Antibody substitutions against a Haloferacales metal-binding protein

How should an antibody cover a surface where hydrophobic side chains lie next to charged ones? This site, on a metal-binding protein from Haloferacales, spans helices and an arginine-bearing loop, and burying its nonpolar groups risks stripping water from the charges nearby. All the structures and binding outcomes described here come from computation, and none from experiment.

Target sequence: MKKTELVHLHALLVLLSERVVDQGIVDRSYFEPYAELDVTPVSFRARRDRHEEAVLLLAALLAAAVSDEYEPPPDVETIRTESDSTPSSHSSAPSS

Starting antibody Fv: VH: QVQLQQSGPRLVRPSQTLSLTCAISGDSISSSFQEWSWIRQSPSRGLEWLGRTQKFLFSSNEYAVSVKSRITVNPDTSRNQFTLQLNSVTPEDTALYYCARVTLIEGGLPDFYWGQGTLVTVSS VL: QSALTQPASVSGSPGQSITISCTGTSSNIGNDGGVTWYQQHPDKAPKVLLYYTSYRASGVSSRFSGSKSGNTASLTISGLQAEDQADYHCSSLDDSLGDVFGGGTKLTVL

Structure prediction before any mutation:
């Protein structure tokens, strides 16, 4: 991957991270590990591997944030149990 | 059209604080993907980077080791300005001071802006 | 004394090609962060010519080109013109020192 493409990807991931914070999916402090790298998309003089590390870290943090929020759709058995209309203990939340 | 306009004193006494201001017109200091820097130039040391500030998710500042104990660089969003403070100056701090800005444009390409420069003399 | 070494001066005649060198270490020029070149006319601020070693900044003529090999970067100016007479600086981000600059090269067009 060319450095210009890597820097562009880094910038897109930062924009997505800001969106995820703005939507309240995670708190801003969730991205503190990224801040500690001390490299940003405008760090155009920084080594290529610093931008790679930032991209991989942001991707992992974003994937985890979306997975923790994501709940599986109910299965067929849940739909067919008509007397149980409470969304049962889809306490899948604890698994996040 | 984006322009950087510098202001500040041209003569500072030894042991005092040097304070310089860089105002931006044609864009906001709060726009995304910006890095702000101070660089100085003297005949004896040439170009010397002093420090920078940027904000992506978090604000961060970075300073050159040679001045780290004496320098502060701050954005002022209410005035659309970027400031430098350098404490405890000596005659070795006499230089032409520049502010500079880097932004990203399409494709992750940097775009560069420099102020006009402010000659600061540190002398009794 | 600058962290990056440049010749103090170079000269050339109109229409010739000249090359300005910039030598550092594996922790700066030799890393993969890329080299930045600046042109500075008298009483003017530096202007970025090249970044990422070989990319031209907006509005910069294709007569300016850059490369590096090992710990040495090169700026080449082809078809030399009178307005190319200026000081030229190189810079790189050092792994531990932050941004570092060469001492500058004065180009004289004869």
């Amino acid at each position: 991957m060319k450095k210009t493409e890597l820097v562009h990807l880094h910038a897109l991931l930062v924009l997505l991270s800001e969106r995820v914070v703005d939507q309240g999916i995670v708190d801003r402090s969730y991205f503190e590990p990224y801040a500690e790298l001390d490299v940003t998309p405008v760090s155009f003089r920084a080594r290529r591997d610093r931008h790679e590390e930032a991209v991989l870290l942001l991707a992992a943090l974003l994937a985890a944030a979306v997975s923790d929020e994501y709940e599986p759709p109910p299965d067929v058995e849940t739909i067919r149990t008509e007397s149980d209309s409470t969304p049962s203990s889809h306490s899948s939340a604890p698994s996040s | 059209q984006v322009q950087l306009q510098q202001s500040g004193p041209r003569l500072v006494r030894p042991s005092q604080t040097l304070s310089l201001t860089c105002a931006i017109s044609g864009d906001s200091i709060s726009s995304s993907f910006q890095e702000w820097s101070w660089i100085r130039q003297s005949p004896s040391r040439g170009l010397e980077w002093l420090g920078r500030t940027q904000k992506f998710l978090f604000s961060s500042n970075e300073y050159a080791v040679s001045v780290k104990s004496r320098i502060t660089v701050n954005p002022d969003t209410s005035r659309n300005q970027f400031t430098l403070q350098l404490n405890s100056v000596t005659p070795e701090d006499t230089a032409l001071y520049y502010c500079a800005r880097v932004t990203l444009i399409e494709g992750g390409l940097p775009d560069f802006y420099w102020g006009q420069g402010t000659l600061v003399t540190v002398s009794s | 004394q600058s962290a990056l070494t440049q010749p103090a001066s170079v000269s050339g005649s109109p229409g010739q090609s000249i090359t300005i060198s910039c030598t550092g270490t594996s922790s700066n020029i030799g890393n993969d962060g890329g080299v930045t070149w600046y042109q500075q006319h008298p009483d003017k601020a530096p202007k970025v010519l090249l970044y990422y070693t070989s990319y031209r900044a907006s509005g910069v003529s294709s007569r300016f080109s850059g490369s590096k090999s090992g710990n040495t970067a090169s700026l080449t100016i082809s078809g030399l013109q009178a307005e190319d007479q200026a000081d030229y600086h190189c810079s790189s981000l050092d792994d531990s020192l932050g941004d570092v600059f060469g001492g500058g090269t004065k180009l004289t067009v004869l």

Antibody residues are marked HC (heavy chain) or LC (light chain), and unmarked residues belong to the target. Numbering is sequential along each chain. Every mutant is made from and compared with the current lead, initially the starting antibody.

1. What does glutamate in place of LC Asp95 do? It is computed to be neutral, and the current lead stands. Either acid at this CDR-L3 position forms a salt bridge with target Arg47, suggesting that the pairing tolerates an extra methylene.

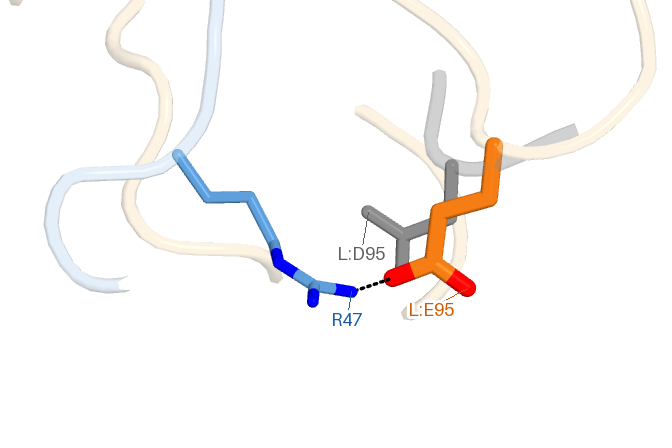
Glutamate in place of LC Asp95 beside target Arg47, with the old side chain gray, the new one orange and the target blue. These views use one predicted model apiece and draw its polar contacts as dashes; some don't hold up in repeat predictions, and the text doesn't count them.

2. How does tryptophan in place of HC Glu35 fare? This CDR-H1 substitution is expected to reduce affinity and is dropped. Both side chains rest against Val42, but HC Phe33 loses its contact with Pro41, and HC Gln54 its packing against Thr40. The bulky indole probably disturbs how its neighbors sit.

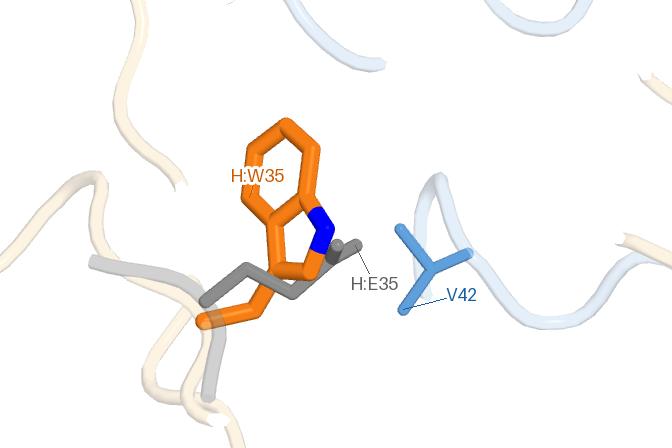
Tryptophan in place of HC Glu35 near target Val42, with the old binder laid onto the new pose.

3. What comes of leucine in place of HC Phe33 with tryptophan in place of HC Ser59? The pair is computed to be favorable and becomes the current lead. In CDR-H1, leucine keeps the ring's contacts with Ala11, Leu15 and Pro41 but gives up Val14. HC position 59, in CDR-H2, has no lasting target contact before or after. Leucine may fit the hydrophobic patch more easily, but neither substitution can be credited alone.

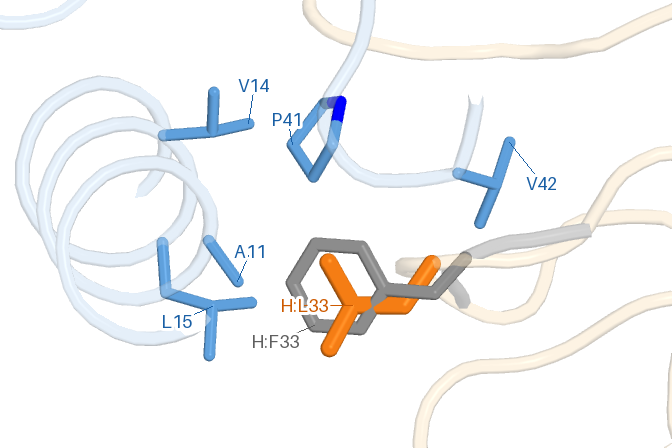
Leucine in place of HC Phe33, with target Ala11, Val14, Leu15, Pro41 and Val42.

4. What about aspartate in place of LC Asn31 and glutamate in place of LC Gly33? Together they are expected to reduce affinity, so neither is kept. Aspartate turns a packing contact with Arg47 into a salt bridge. However, glycine's backbone hydrogen bond to Lys3 disappears, and glutamate only grazes Lys3, Arg47 and Arg48. LC Asp32 also loses its packing against Arg47 and its hydrogen bond to the Arg48 backbone. The fit of CDR-L1 may matter more than added negative charge.

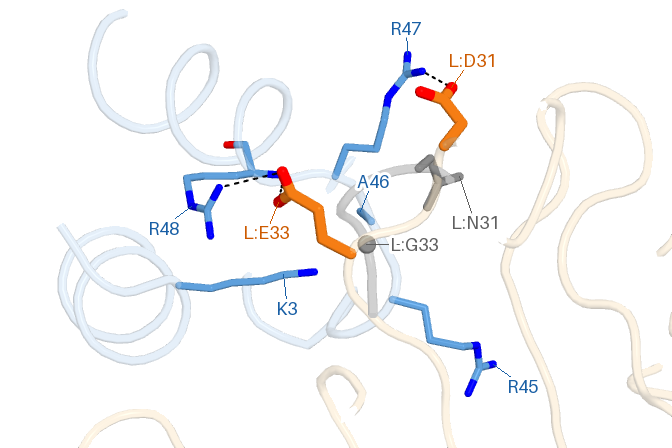
Aspartate in place of LC Asn31 and glutamate in place of LC Gly33, near target Lys3, Arg47 and Arg48.

5. Does leucine in place of HC Gly107 change anything? Affinity is expected to stay about level, and glycine remains. Glycine in CDR-H3 brushes Thr4 and His8, whereas leucine makes a backbone hydrogen bond to His8, and HC Phe58 gains contact with Ser29. These additions bring no clear computed benefit.

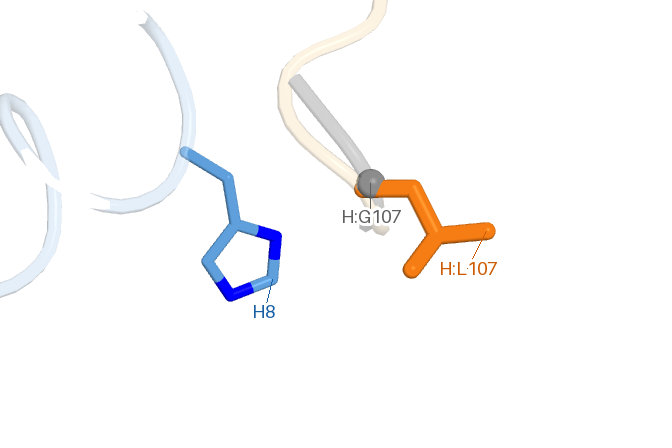
Leucine in place of HC Gly107, beside target His8.

6. What is the effect of arginine in place of HC Gln34? It is expected to enhance affinity and joins the current lead. Old and new residues at this CDR-H1 position both make only glancing contact with Val42, so the contacts do not explain the gain.

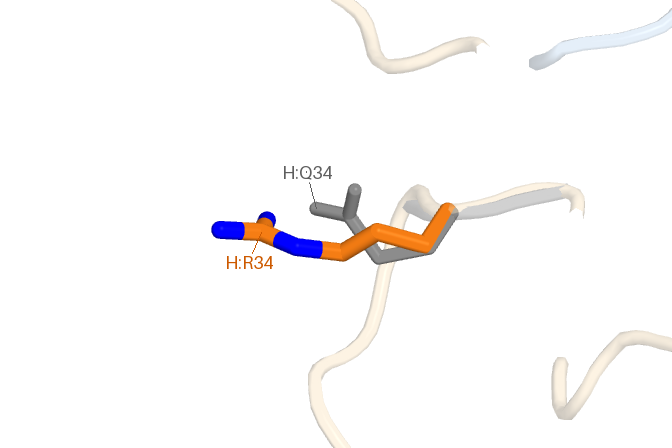
Arginine in place of HC Gln34, with no target residue close enough to draw.

7. How does the interface respond to aspartate in place of HC Phe56? The substitution is computed to be favorable and is carried forward. Phenylalanine in CDR-H2 lies against Val14, Thr40, Pro41 and Val42, while aspartate retains only Val14 and Pro41. With less packing and no new salt bridge, the contacts offer no clear reason for the improvement.

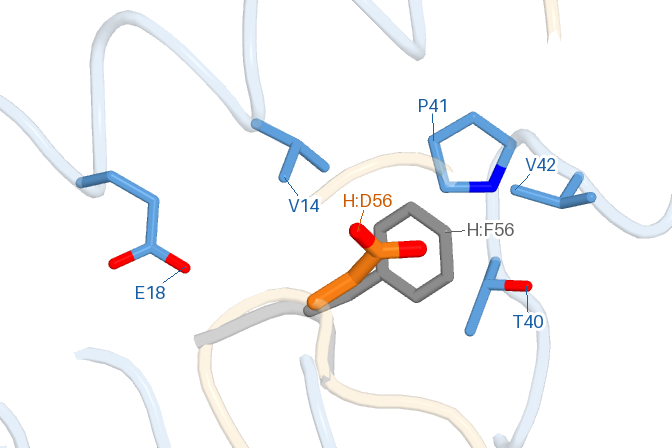
Aspartate in place of HC Phe56, with target Val14, Glu18, Thr40, Pro41 and Val42.

8. What follows from tyrosine in place of HC Ser32? Little change in affinity is expected, and serine stays. Serine in CDR-H1 already hydrogen-bonds to Glu18; tyrosine does likewise and also leans on Leu15 and Glu18. The shared hydrogen bond may be all this position needs.

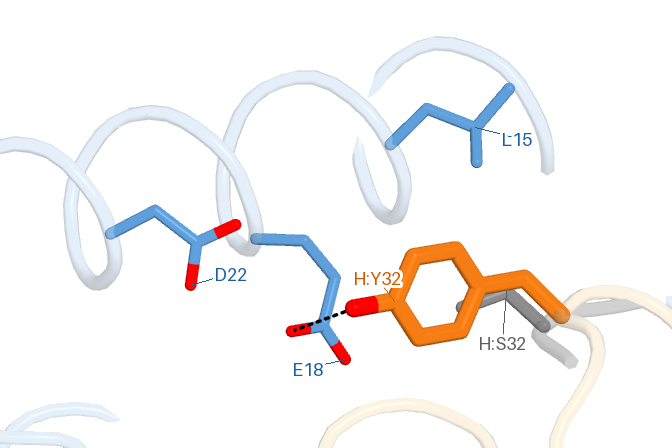
Tyrosine in place of HC Ser32, near target Leu15, Glu18 and Asp22.

9. How does leucine in place of HC Phe58 compare? It is computed to be about equivalent and is not adopted. Leucine preserves this CDR-H2 residue's contacts with Arg28, Glu32 and Ala35 but loses Phe31, while LC Asp32 gains packing against Arg47. An aromatic ring seems dispensable on this helical surface.

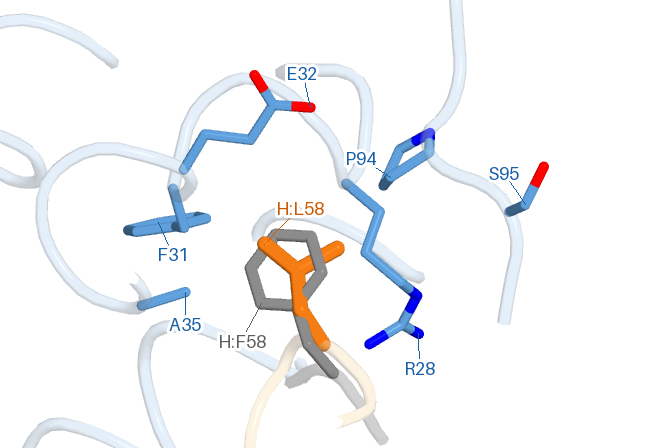
Leucine in place of HC Phe58, with target Arg28, Phe31, Glu32 and Ala35.

10. What happens with tyrosine in place of HC Asp56 and phenylalanine in place of HC Leu57? The computed effect is neutral, leaving the current lead unchanged. Tyrosine adds Thr40 to aspartate's contacts. Phenylalanine keeps leucine's packing against Ser17, Glu18, Phe31 and Tyr34 and extends it to Val21 and Arg28, but loses the backbone hydrogen bond to Glu18. HC Gln54 also loses its hydrogen bond to Thr40, and HC Phe58 its contact with Phe31. Gains and losses plausibly cancel.

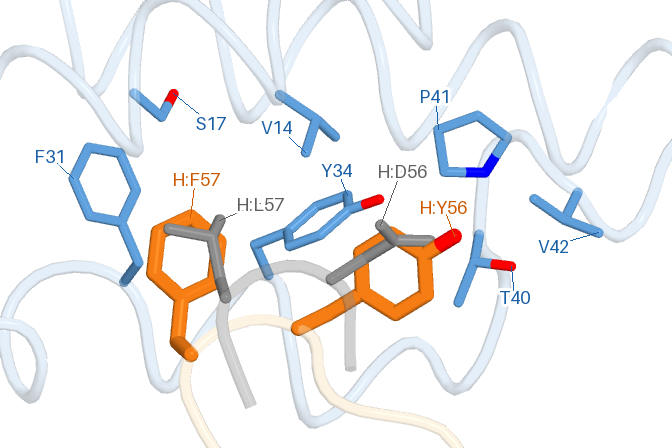
Tyrosine in place of HC Asp56 and phenylalanine in place of HC Leu57, with target Val14, Ser17, Phe31, Tyr34, Thr40 and Pro41.

11. What does glutamate in place of LC Asn31 do? It is expected to leave affinity much the same and is set aside. Like asparagine, it lies against Arg47 without a salt bridge. LC Asp32 gains contact with Arg47, perhaps offsetting the lost hydrogen bond from LC Gly33 to Lys3 and the lost contact of HC Val102 with Phe44.

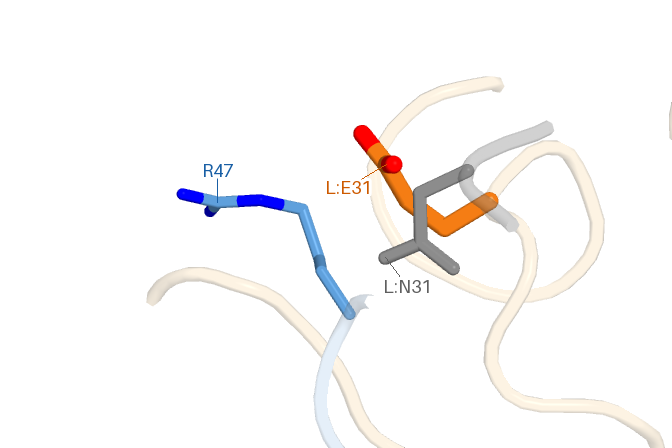
Glutamate in place of LC Asn31, beside target Arg47.

12. How do methionine in place of HC Gly107 and tryptophan in place of LC Asp99 fare? This mutant is computed to be strongly unfavorable and is discarded. Methionine, like glycine, hardly reaches Thr4 and His8. In CDR-L3, tryptophan trades aspartate's salt bridge with Arg45 for packing against Phe44, and LC Leu93 loses contact with Ala46. The broken salt bridge is the likelier cause, since HC position 107 tolerates leucine, but neither substitution is tested alone.

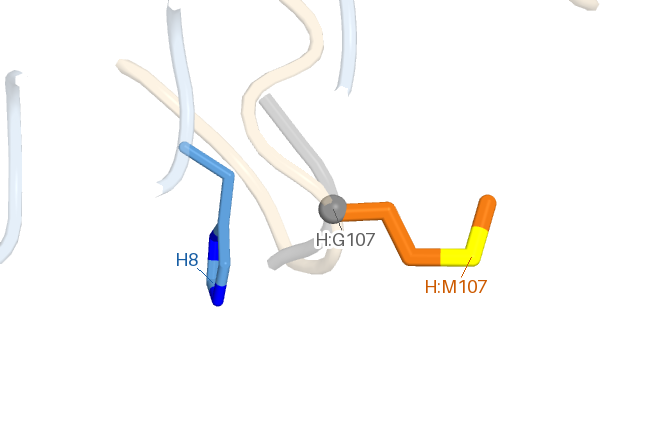
Methionine in place of HC Gly107, beside target His8.

13. What about lysine in place of HC Gly107 with serine in place of LC Tyr51? No appreciable shift in affinity is expected, and neither is retained. Lysine skims Glu5 as well as glycine's neighbors Thr4 and His8, forming no salt bridge. At the LC framework position, tyrosine and serine alike scarcely meet Phe44. Both positions appear peripheral in the current lead.

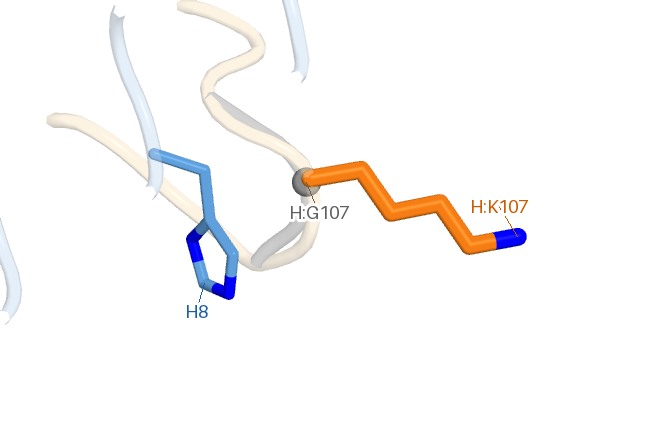
Lysine in place of HC Gly107, beside target His8.

14. What results from serine in place of HC Glu35 and tryptophan in place of LC Thr36? The combination is computed to be unfavorable, so the current lead holds. Serine maintains the contact with Val42. In CDR-L1, tryptophan exchanges threonine's hydrogen bond to Arg45 for packing against Phe44 and Arg45. HC Leu104 shifts from Val42 to Phe44, HC Phe112 loses Phe44, and LC Asn31 loses Arg47. Crowding or the missing hydrogen bond may be responsible, though removing the glutamate could also contribute.

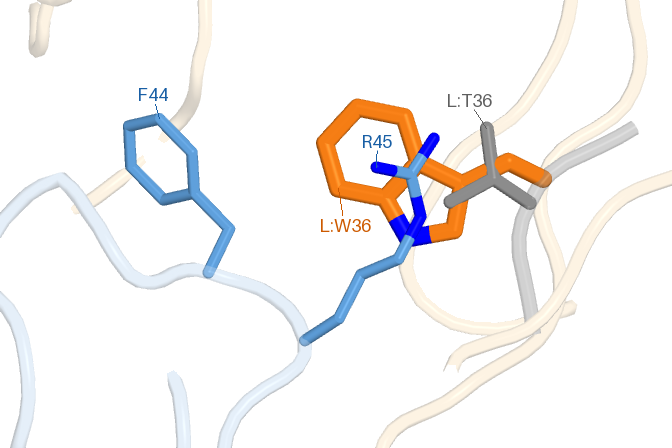
Tryptophan in place of LC Thr36, with target Phe44 and Arg45.

15. Does glutamate in place of HC Leu33 change anything? It is expected to reduce affinity, and leucine stays. Leucine nestles against Ala11, Leu15 and Pro41, whereas glutamate only brushes Ala11, Leu15 and Val42. New packing by HC Leu57 against Val14 and LC Asp99 against Arg45 does not compensate. A carboxylate is probably costly to bury in this nonpolar patch.

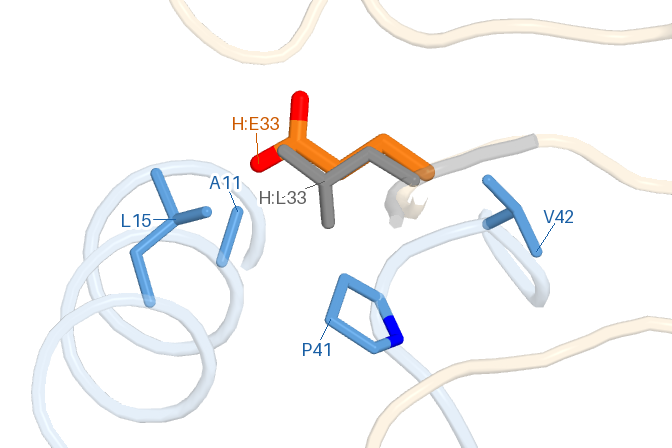
Glutamate in place of HC Leu33, with target Ala11, Leu15, Pro41 and Val42.

The best design overall has leucine in place of HC Phe33, arginine in place of HC Gln34, aspartate in place of HC Phe56 and tryptophan in place of HC Ser59. Together these are expected to enhance affinity greatly over the start, and the interface is predicted with confidence.

Final sequence: VH: QVQLQQSGPRLVRPSQTLSLTCAISGDSISSSLREWSWIRQSPSRGLEWLGRTQKDLFWSNEYAVSVKSRITVNPDTSRNQFTLQLNSVTPEDTALYYCARVTLIEGGLPDFYWGQGTLVTVSS VL: QSALTQPASVSGSPGQSITISCTGTSSNIGNDGGVTWYQQHPDKAPKVLLYYTSYRASGVSSRFSGSKSGNTASLTISGLQAEDQADYHCSSLDDSLGDVFGGGTKLTVL

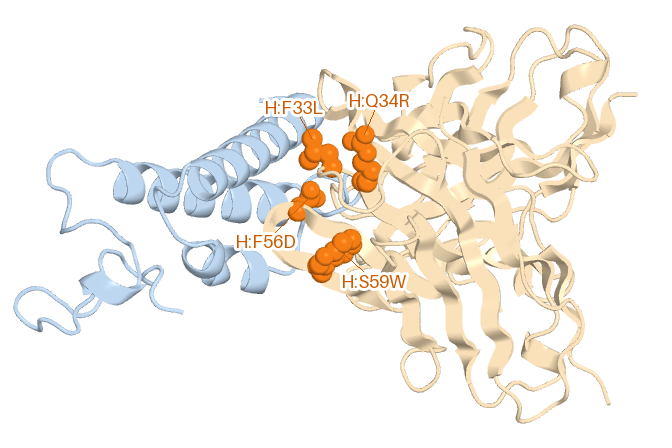
The whole final complex, with the target pale blue, the binder pale orange and side chains that differ from the start as orange spheres.

What, then, does this target want from a binder? Along its helices, the predictions favor hydrophobic side chains: at HC 33 against Ala11 and Leu15, and at HC 57 and HC 58 around Phe31. The preferred model also covers Phe44 with nonpolar CDR-H3 residues and LC Tyr52. Arginine at HC 34 and aspartate at HC 56 are favored too, for reasons the contacts leave open.

At the basic loop, the predictions favor polar partners: LC Asp99 and LC Thr36 for Arg45, and either acid at LC 95 for Arg47. They argue against glutamate at HC 33 and tryptophan at HC 35. Less certainly, because the evidence comes from paired substitutions, they also discourage replacing Arg45's partners with tryptophan or putting glutamate in place of LC Gly33.